User: The target is 2-iminobutanoate/2-iminopropanoate deaminase from Hypocreales.

Target sequence: MASRTPVFTKDAPAPMGGLLSQGIVANGFVFTSGAIAQDPTTGQVIDGDIEEHTHRCIKNLGAILEAAGSSLNDVIEVTIYMASSEKFARMNEVYKIYWGDVKPARTTVFMSELPPKTLLEMKCVGLVTR

Starting minibinder: QTPMEIIVALNKAAKESDSSATIEKILKAQKELLDKYGKYFTEDELLQFDQVHQNSEYAYLEVKEDEEERRRGGRPRRRR

Structure prediction before any mutation:
Amino acid sequence: MASRTPVFTKDAPAPMGGLLSQGIVANGFVFTSGAIAQDPTTGQVIDGDIEEHTHRCIKNLGAILEAAGSSLNDVIEVTIYMASSEKFARMNEVYKIYWGDVKPARTTVFMSELPPKTLLEMKCVGLVTR
Amino acid sequence: QTPMEIIVALNKAAKESDSSATIEKILKAQKELLDKYGKYFTEDELLQFDQVHQNSEYAYLEVKEDEEERRRGGRPRRRR
């Protein structure tokens, strides 16, 4: 039986209501929960537009990955959720700063509703390398 | 300063502390504020408290782990 190890860190937003882990490590992979542009200290979604939100989401994922012994450079798959395609190109301009060389597999889903004030949500799978 | 603003400031202090004993006092102070003022919190504020307090608990666990490593003669893992 494969084991599952929960990941926690103060450097990413805490999960709501104790219902989920920030990430799970299994079989040399870390699977993150969905990250939104939430400030880990205040528990609130930040002000700003898609550029600020994309940076914050990726930083939140990065903190979870580091706590798991992974990194943004070890990401193999990214899933992105957005409410509409209106800001997609602008989101991609930020995204490509973080993943330029070996690009992760990626899926983007456009959906009817995200949490209040949220412009995007992201999750990823990474290789545990440390 | 509202009770929620104090709770957030306590979380910031917890995240900056290197002492599990200090963070433990911070956690108790947050719970006391919830006990005293929580019935006046909105649903959103109750959710915010849960996430902020748990973020402070993660800070406690990280510092406690670092302290245990030093007690055993190991090297603590540095925060970013």

Advisor: Every structure and binding outcome here is computed rather than measured.

User: What happens with the binder swaps V8L, K15R and V52K?

Advisor: Val8 rests against target Thr41 and Thr42, and Val52 against Thr42. Lys15 touches target Lys10 and Thr41 and hydrogen-bonds to Lys10's backbone. The design is far less likely to bind, by the model, and has no reliable pose. Larger side chains may crowd the threonines, but no single swap can be blamed.

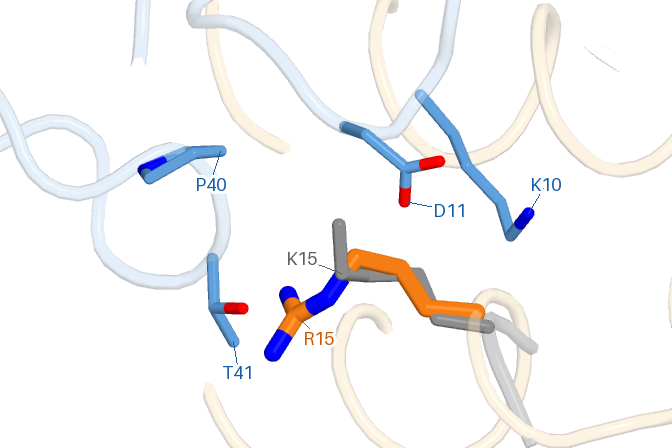
K15R overlaid on the starting pose near target Lys10 and Thr41, with the old side chain gray, the new one orange and target residues blue. In every panel, a dashed line is a polar contact in that particular model; the text follows the consensus of the predictions, so the two can differ.

User: What about E62I alone?

Advisor: Binder Glu62 hydrogen-bonds to target Thr9 and the Lys10 backbone, and forms a salt bridge with Lys10, though it lies near the like-charged Asp11. The swap is predicted to weaken binding greatly. No dependable pose emerges, probably because isoleucine offers neither charge nor side-chain hydrogen bonds.

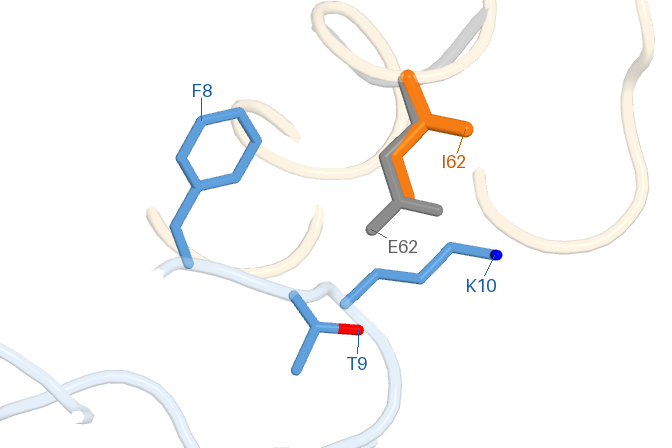
E62I overlaid on the starting pose, beside target Phe8, Thr9 and Lys10.

User: And K12H, V52I and E62Q?

Advisor: Binder Lys12 grazes target Thr41, Val52 touches Thr42, and Glu62 pairs with Lys10. By the model, binding becomes much less likely, with the placement uncertain. Glutamine keeps glutamate's length without its charge, a possible cause that the other swaps obscure.

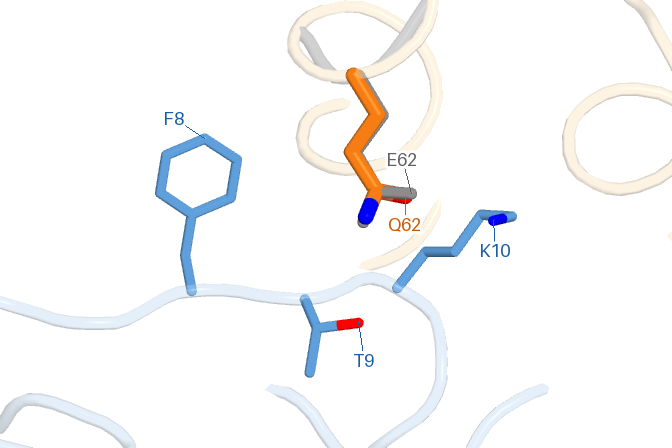
E62Q on the starting pose, near target Thr9 and Lys10.

User: How do K12F, K15D and E62D fare?

Advisor: Binder Lys12 only brushes target Thr41, while Lys15 and Glu62 both bond to Lys10's backbone. Predicted binding weakens sharply, leaving no trustworthy pose. The short aspartates may fail to reach their partners, though the effects cannot be separated.

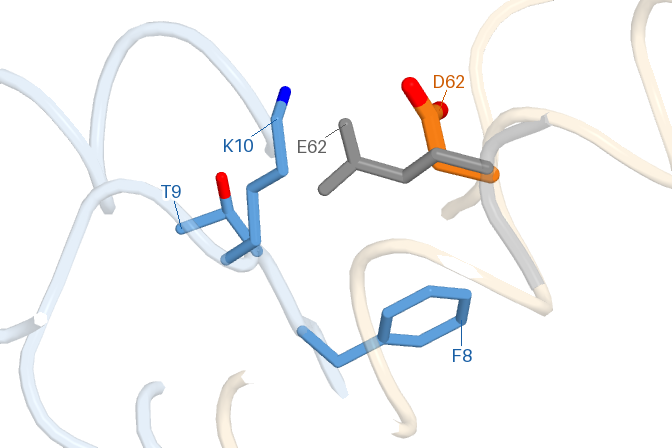
E62D superimposed on the starting pose, by target Thr9 and Lys10.

User: What does D50H do?

Advisor: Binder Asp50 hydrogen-bonds to the backbone of target Gly17. This design is much less likely to bind, by the model, which cannot place it with confidence. A bulkier, mostly neutral ring may fit poorly against that loop.

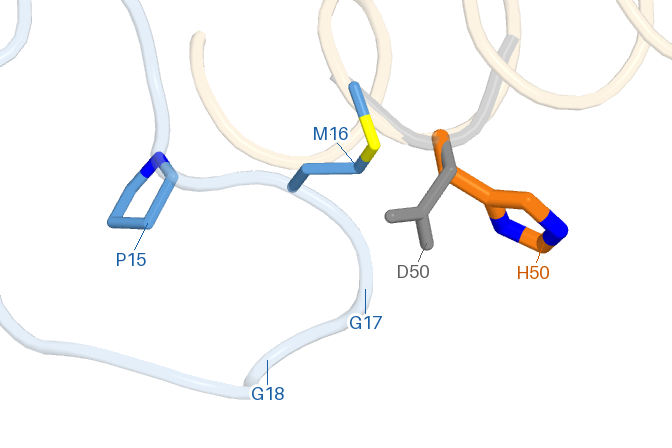
D50H overlaid on the starting pose, beside target Met16, Gly17 and Gly18.

User: Suppose we combine Q1M, I23V and Q51N.

Advisor: Binder Gln1 and Ile23 have no lasting target contacts, while Gln51 hydrogen-bonds to target Gln38 and the Ala14 backbone. Together the swaps are predicted to weaken binding severely, and no clear pose remains. Asparagine may misplace those bonds, although I23V could also disturb the binder's own packing.

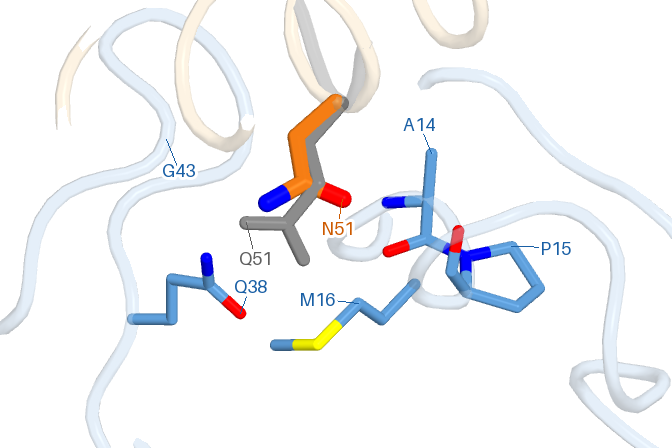
Q51N on the starting pose, near target Ala14 and Gln38.

User: What about Q54V?

Advisor: Binder Gln54 lies against target Ala14. The model makes binding far less likely and gives no reliable pose. That modest contact hardly explains the drop, but valine branches close to the backbone and may suit this helix poorly.

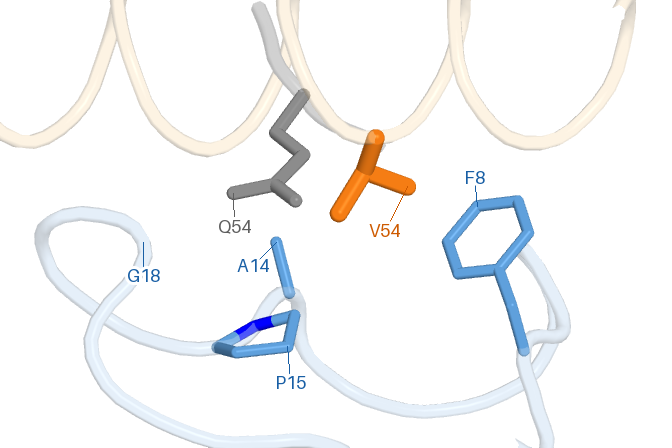
Q54V with target Phe8, Ala14, Pro15 and Gly18.

User: And E62D by itself?

Advisor: Binder Glu62 holds target Thr9 and Lys10. Shortening it is predicted to weaken binding greatly, with the pose unresolved. Aspartate keeps the charge, so reach and geometry appear to matter.

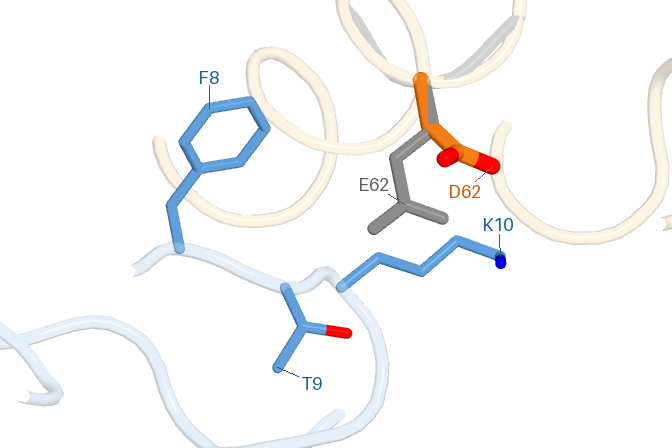
E62D overlaid on the starting pose, near target Phe8, Thr9 and Lys10.

User: How about Q51L, Y58F and R80M?

Advisor: Binder Gln51 bonds to target Ala14 and Gln38, and Arg80 forms a salt bridge with Asp11. Tyr58 lies across target Phe8, Thr9, Lys10, Ala14, Pro15 and Gln22. The design is less likely to bind, by the model.

Phe58 keeps all of tyrosine's contacts. Leu51 touches target Ala14 and Gly43 without hydrogen bonding, Met80 makes no stable contact, and Glu62 stops packing against Lys10. The lost polar interactions are a plausible cause.

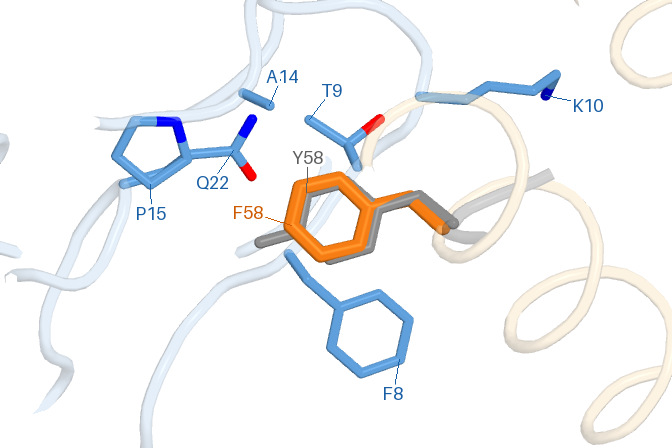
Y58F among target Phe8, Thr9, Lys10, Ala14, Pro15 and Gln22.

User: What comes of K12I, K15Y and Y58R?

Advisor: Binder Lys12 skims target Thr41, Lys15 contacts Lys10 and Thr41, and Tyr58 covers the patch around Phe8 and Ala14. Predicted binding falls steeply, with no convincing pose. One possibility is that arginine replaces broad ring packing with an unwelcome positive charge near target Lys10.

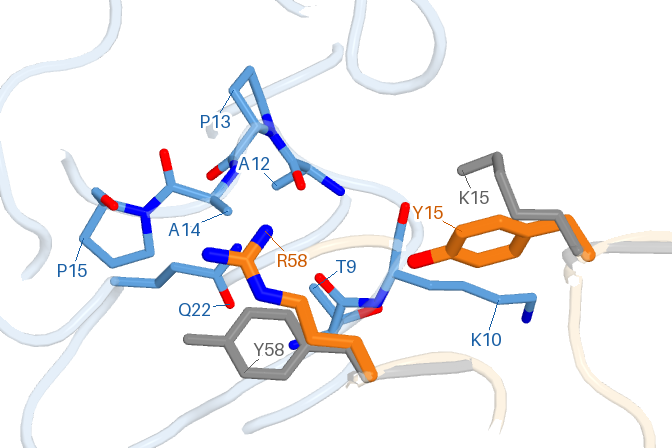
Y58R and K15Y on the starting pose, near target Lys10, Ala14 and Gln22.

User: And Q48N, Y58H and R80N?

Advisor: Binder Gln48 bonds to target Thr42's backbone and touches Gln44, Tyr58 spans its broad patch, and Arg80 pairs with Asp11. This combination is far less likely to bind, by the model, and its placement is uncertain. All three side chains shrink, so several contacts may fail together.

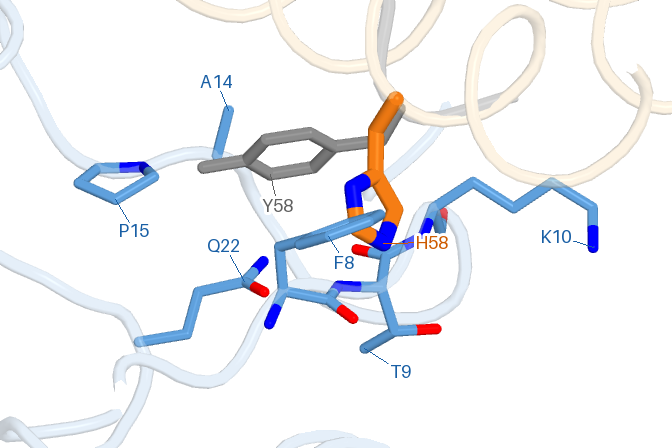
Y58H overlaid on the starting pose, by target Phe8, Lys10 and Ala14.

User: What does E62Y give?

Advisor: Binder Glu62 supplies hydrogen bonds to target Thr9 and Lys10, plus the salt bridge. A large weakening of binding is predicted, without a dependable pose. Tyrosine can hydrogen-bond, but presumably cannot reproduce glutamate's charge and geometry.

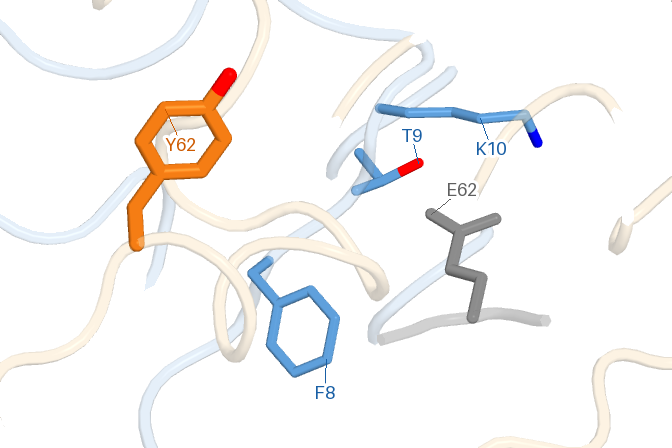
E62Y on the starting pose, beside target Phe8, Thr9 and Lys10.

User: What about Q51P, N55L and R79T?

Advisor: Binder Gln51 bonds to target Ala14 and Gln38, and Asn55 to the backbones of Lys10 and Ala12. Arg79 has no persistent partner. Binding becomes much less likely, by the model, and no pose is reliable. Proline may distort the helix, and leucine cannot make asparagine's side-chain bonds.

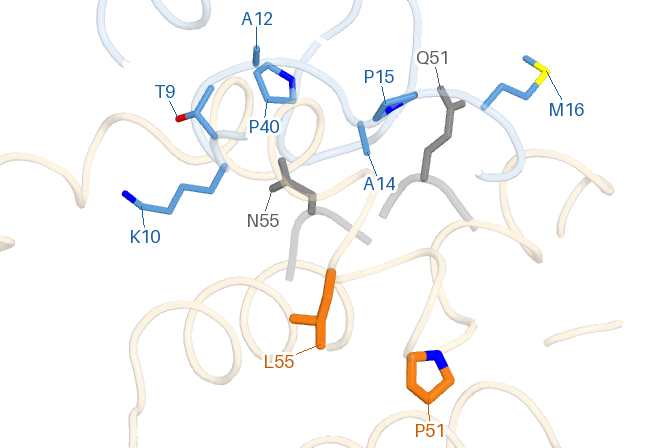
N55L and Q51P overlaid on the starting pose, near target Lys10, Ala12 and Ala14.

User: How do V52L, L61F and E62D do?

Advisor: Binder Val52 touches target Thr42, Leu61 touches Phe8, and Glu62 engages Thr9 and Lys10. The swaps are predicted to weaken binding drastically, leaving the pose in doubt. E62D does that alone, so we learn little about the other two.

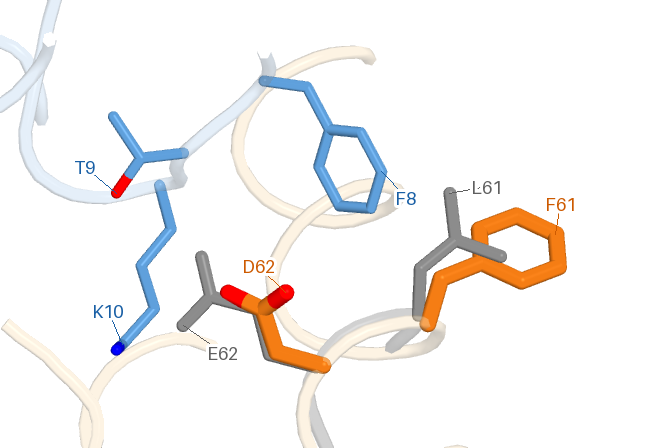
E62D and L61F on the starting pose, by target Phe8, Thr9 and Lys10.

User: And Q51S?

Advisor: Binder Gln51 links target Gln38 and the Ala14 backbone through hydrogen bonds. The design is more likely to bind, by the model, and becomes the incumbent.

Ser51 keeps both bonds, while binder Tyr58 loses its contact with target Pro15. Serine may make the same links with less flexibility to give up. Shortening alone is probably not the explanation, since the design carrying Q51N fares badly, albeit with other swaps.

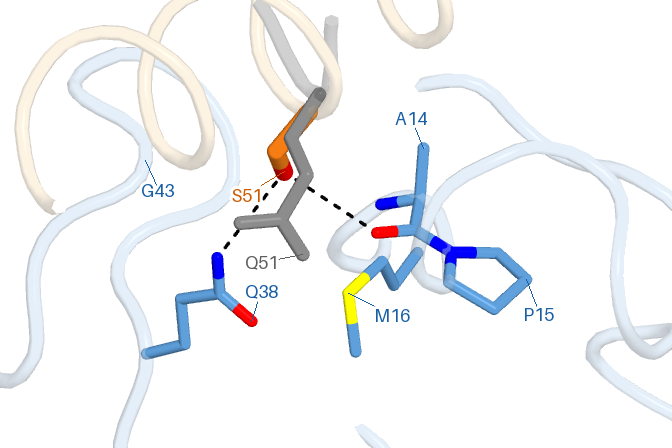
Q51S with target Ala14, Pro15, Met16, Gln38 and Gly43.

User: What if that design takes K15R, V63A and E69A?

Advisor: In the incumbent, Lys15 packs against target Lys10 and hydrogen-bonds to its backbone and to Thr41. Val63 and Glu69 make no lasting target contact. The trio is predicted to strengthen binding, so all three join Q51S in the new incumbent.

Arg15 keeps those interactions and also packs against target Thr41, while neither alanine engages the target. Binder Asn11 gains a bond to target Pro40's backbone and Asn55 now touches Pro40, but Asp50 loses its bond to Gly17. Arginine's broad tip may help bridge the two target loops, though no design isolates it. Its earlier poor showing may reflect V8L, V52K or the different background.

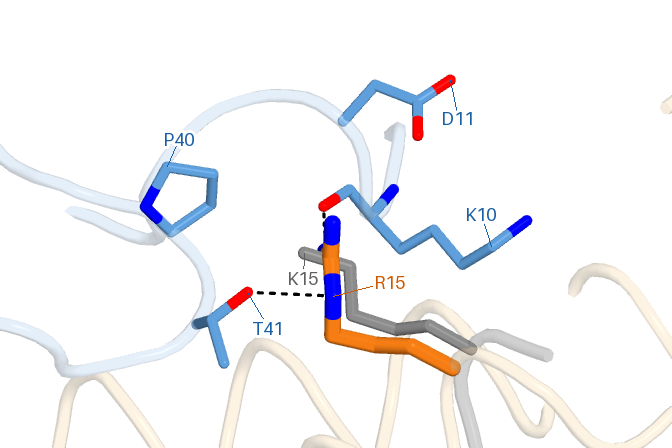
K15R with target Lys10, Asp11, Pro40 and Thr41.

User: What does K64E do?

Advisor: Binder Lys64 has no steady partner on the target. Predicted binding is essentially unchanged, and the incumbent stays. Glu64 finds no partner either, which probably explains why reversing the charge matters so little.

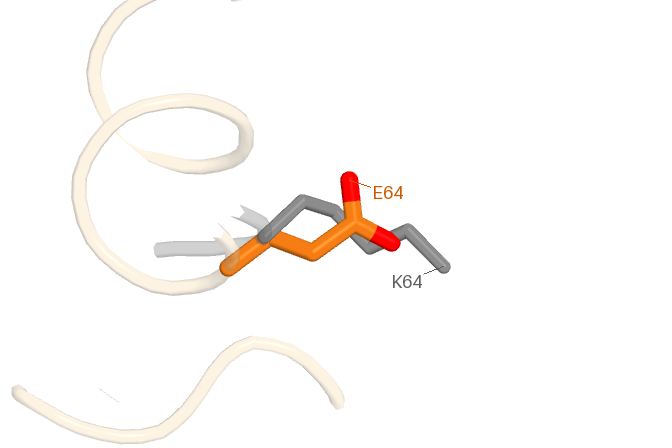
K64E, with no target residue near enough to draw.

User: And R15E, E62Q and R80Q?

Advisor: The incumbent's Arg15 bonds to target Lys10 and Thr41. Its Glu62 touches target Phe8 and holds Lys10 by a backbone bond and a salt bridge, while Arg80 now sits near Lys10's like charge. The design is far less likely to bind, by the model, and lacks a credible pose. Disturbing both grips on Lys10 may outweigh any relief from removing Arg80's charge.

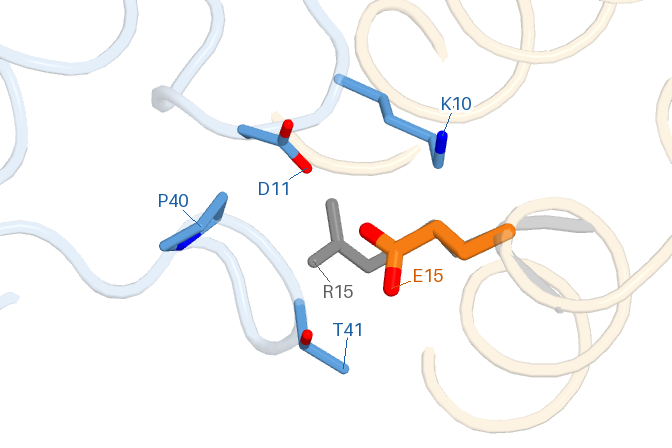
R15E overlaid on the incumbent's pose, near target Lys10, Asp11 and Thr41.

User: Which design is best overall, and what does this target want?

Advisor: The incumbent carrying K15R, Q51S, V63A and E69A is far more likely to bind than the starting design, by the model, and its interface is confidently predicted.

Its sequence: QTPMEIIVALNKAARESDSSATIEKILKAQKELLDKYGKYFTEDELLQFDSVHQNSEYAYLEAKEDEEARRRGGRPRRRR

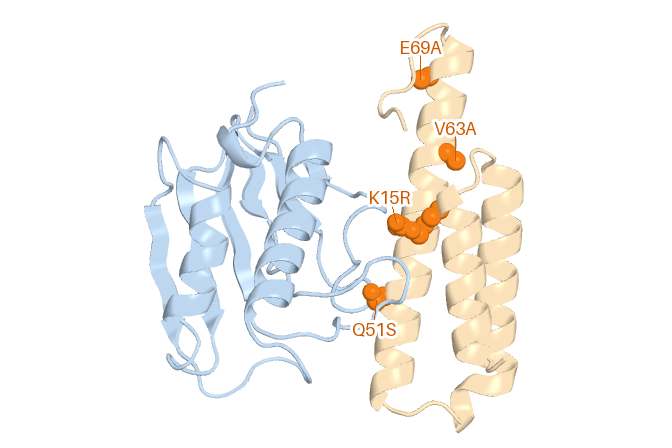
The whole final complex, with the target pale blue, the binder pale orange and side chains that differ from the start as orange spheres.

The predictions favor a binder that surrounds target Lys10 and hydrogen-bonds to exposed loop backbone. Binder position 62 has the clearest requirement: glutamate, apparently for both reach and charge. Single swaps also support keeping Asp50 by target Gly17 and Gln54 by Ala14. Position 51 does best with serine, linking target Ala14 and Gln38.

The remaining preferences rest on contacts and combined swaps. They favor a long, positive side chain at binder position 15, between target Lys10 and Thr41, and an aromatic ring such as Tyr58 over the Phe8 and Ala14 patch. Binder Asn11, Gln48 and Asn55 supply backbone hydrogen bonds. Val8 and Val52 provide compact packing against target Thr42, and Leu61 rests on Phe8.

The predictions argue against isoleucine, aspartate or tyrosine at binder position 62, histidine at 50 and valine at 54. Less firmly, they disfavor acidic residues at 15, leucine or proline at 51, and arginine or histidine at 58. Position 64, clear of the target, tolerates a charge reversal.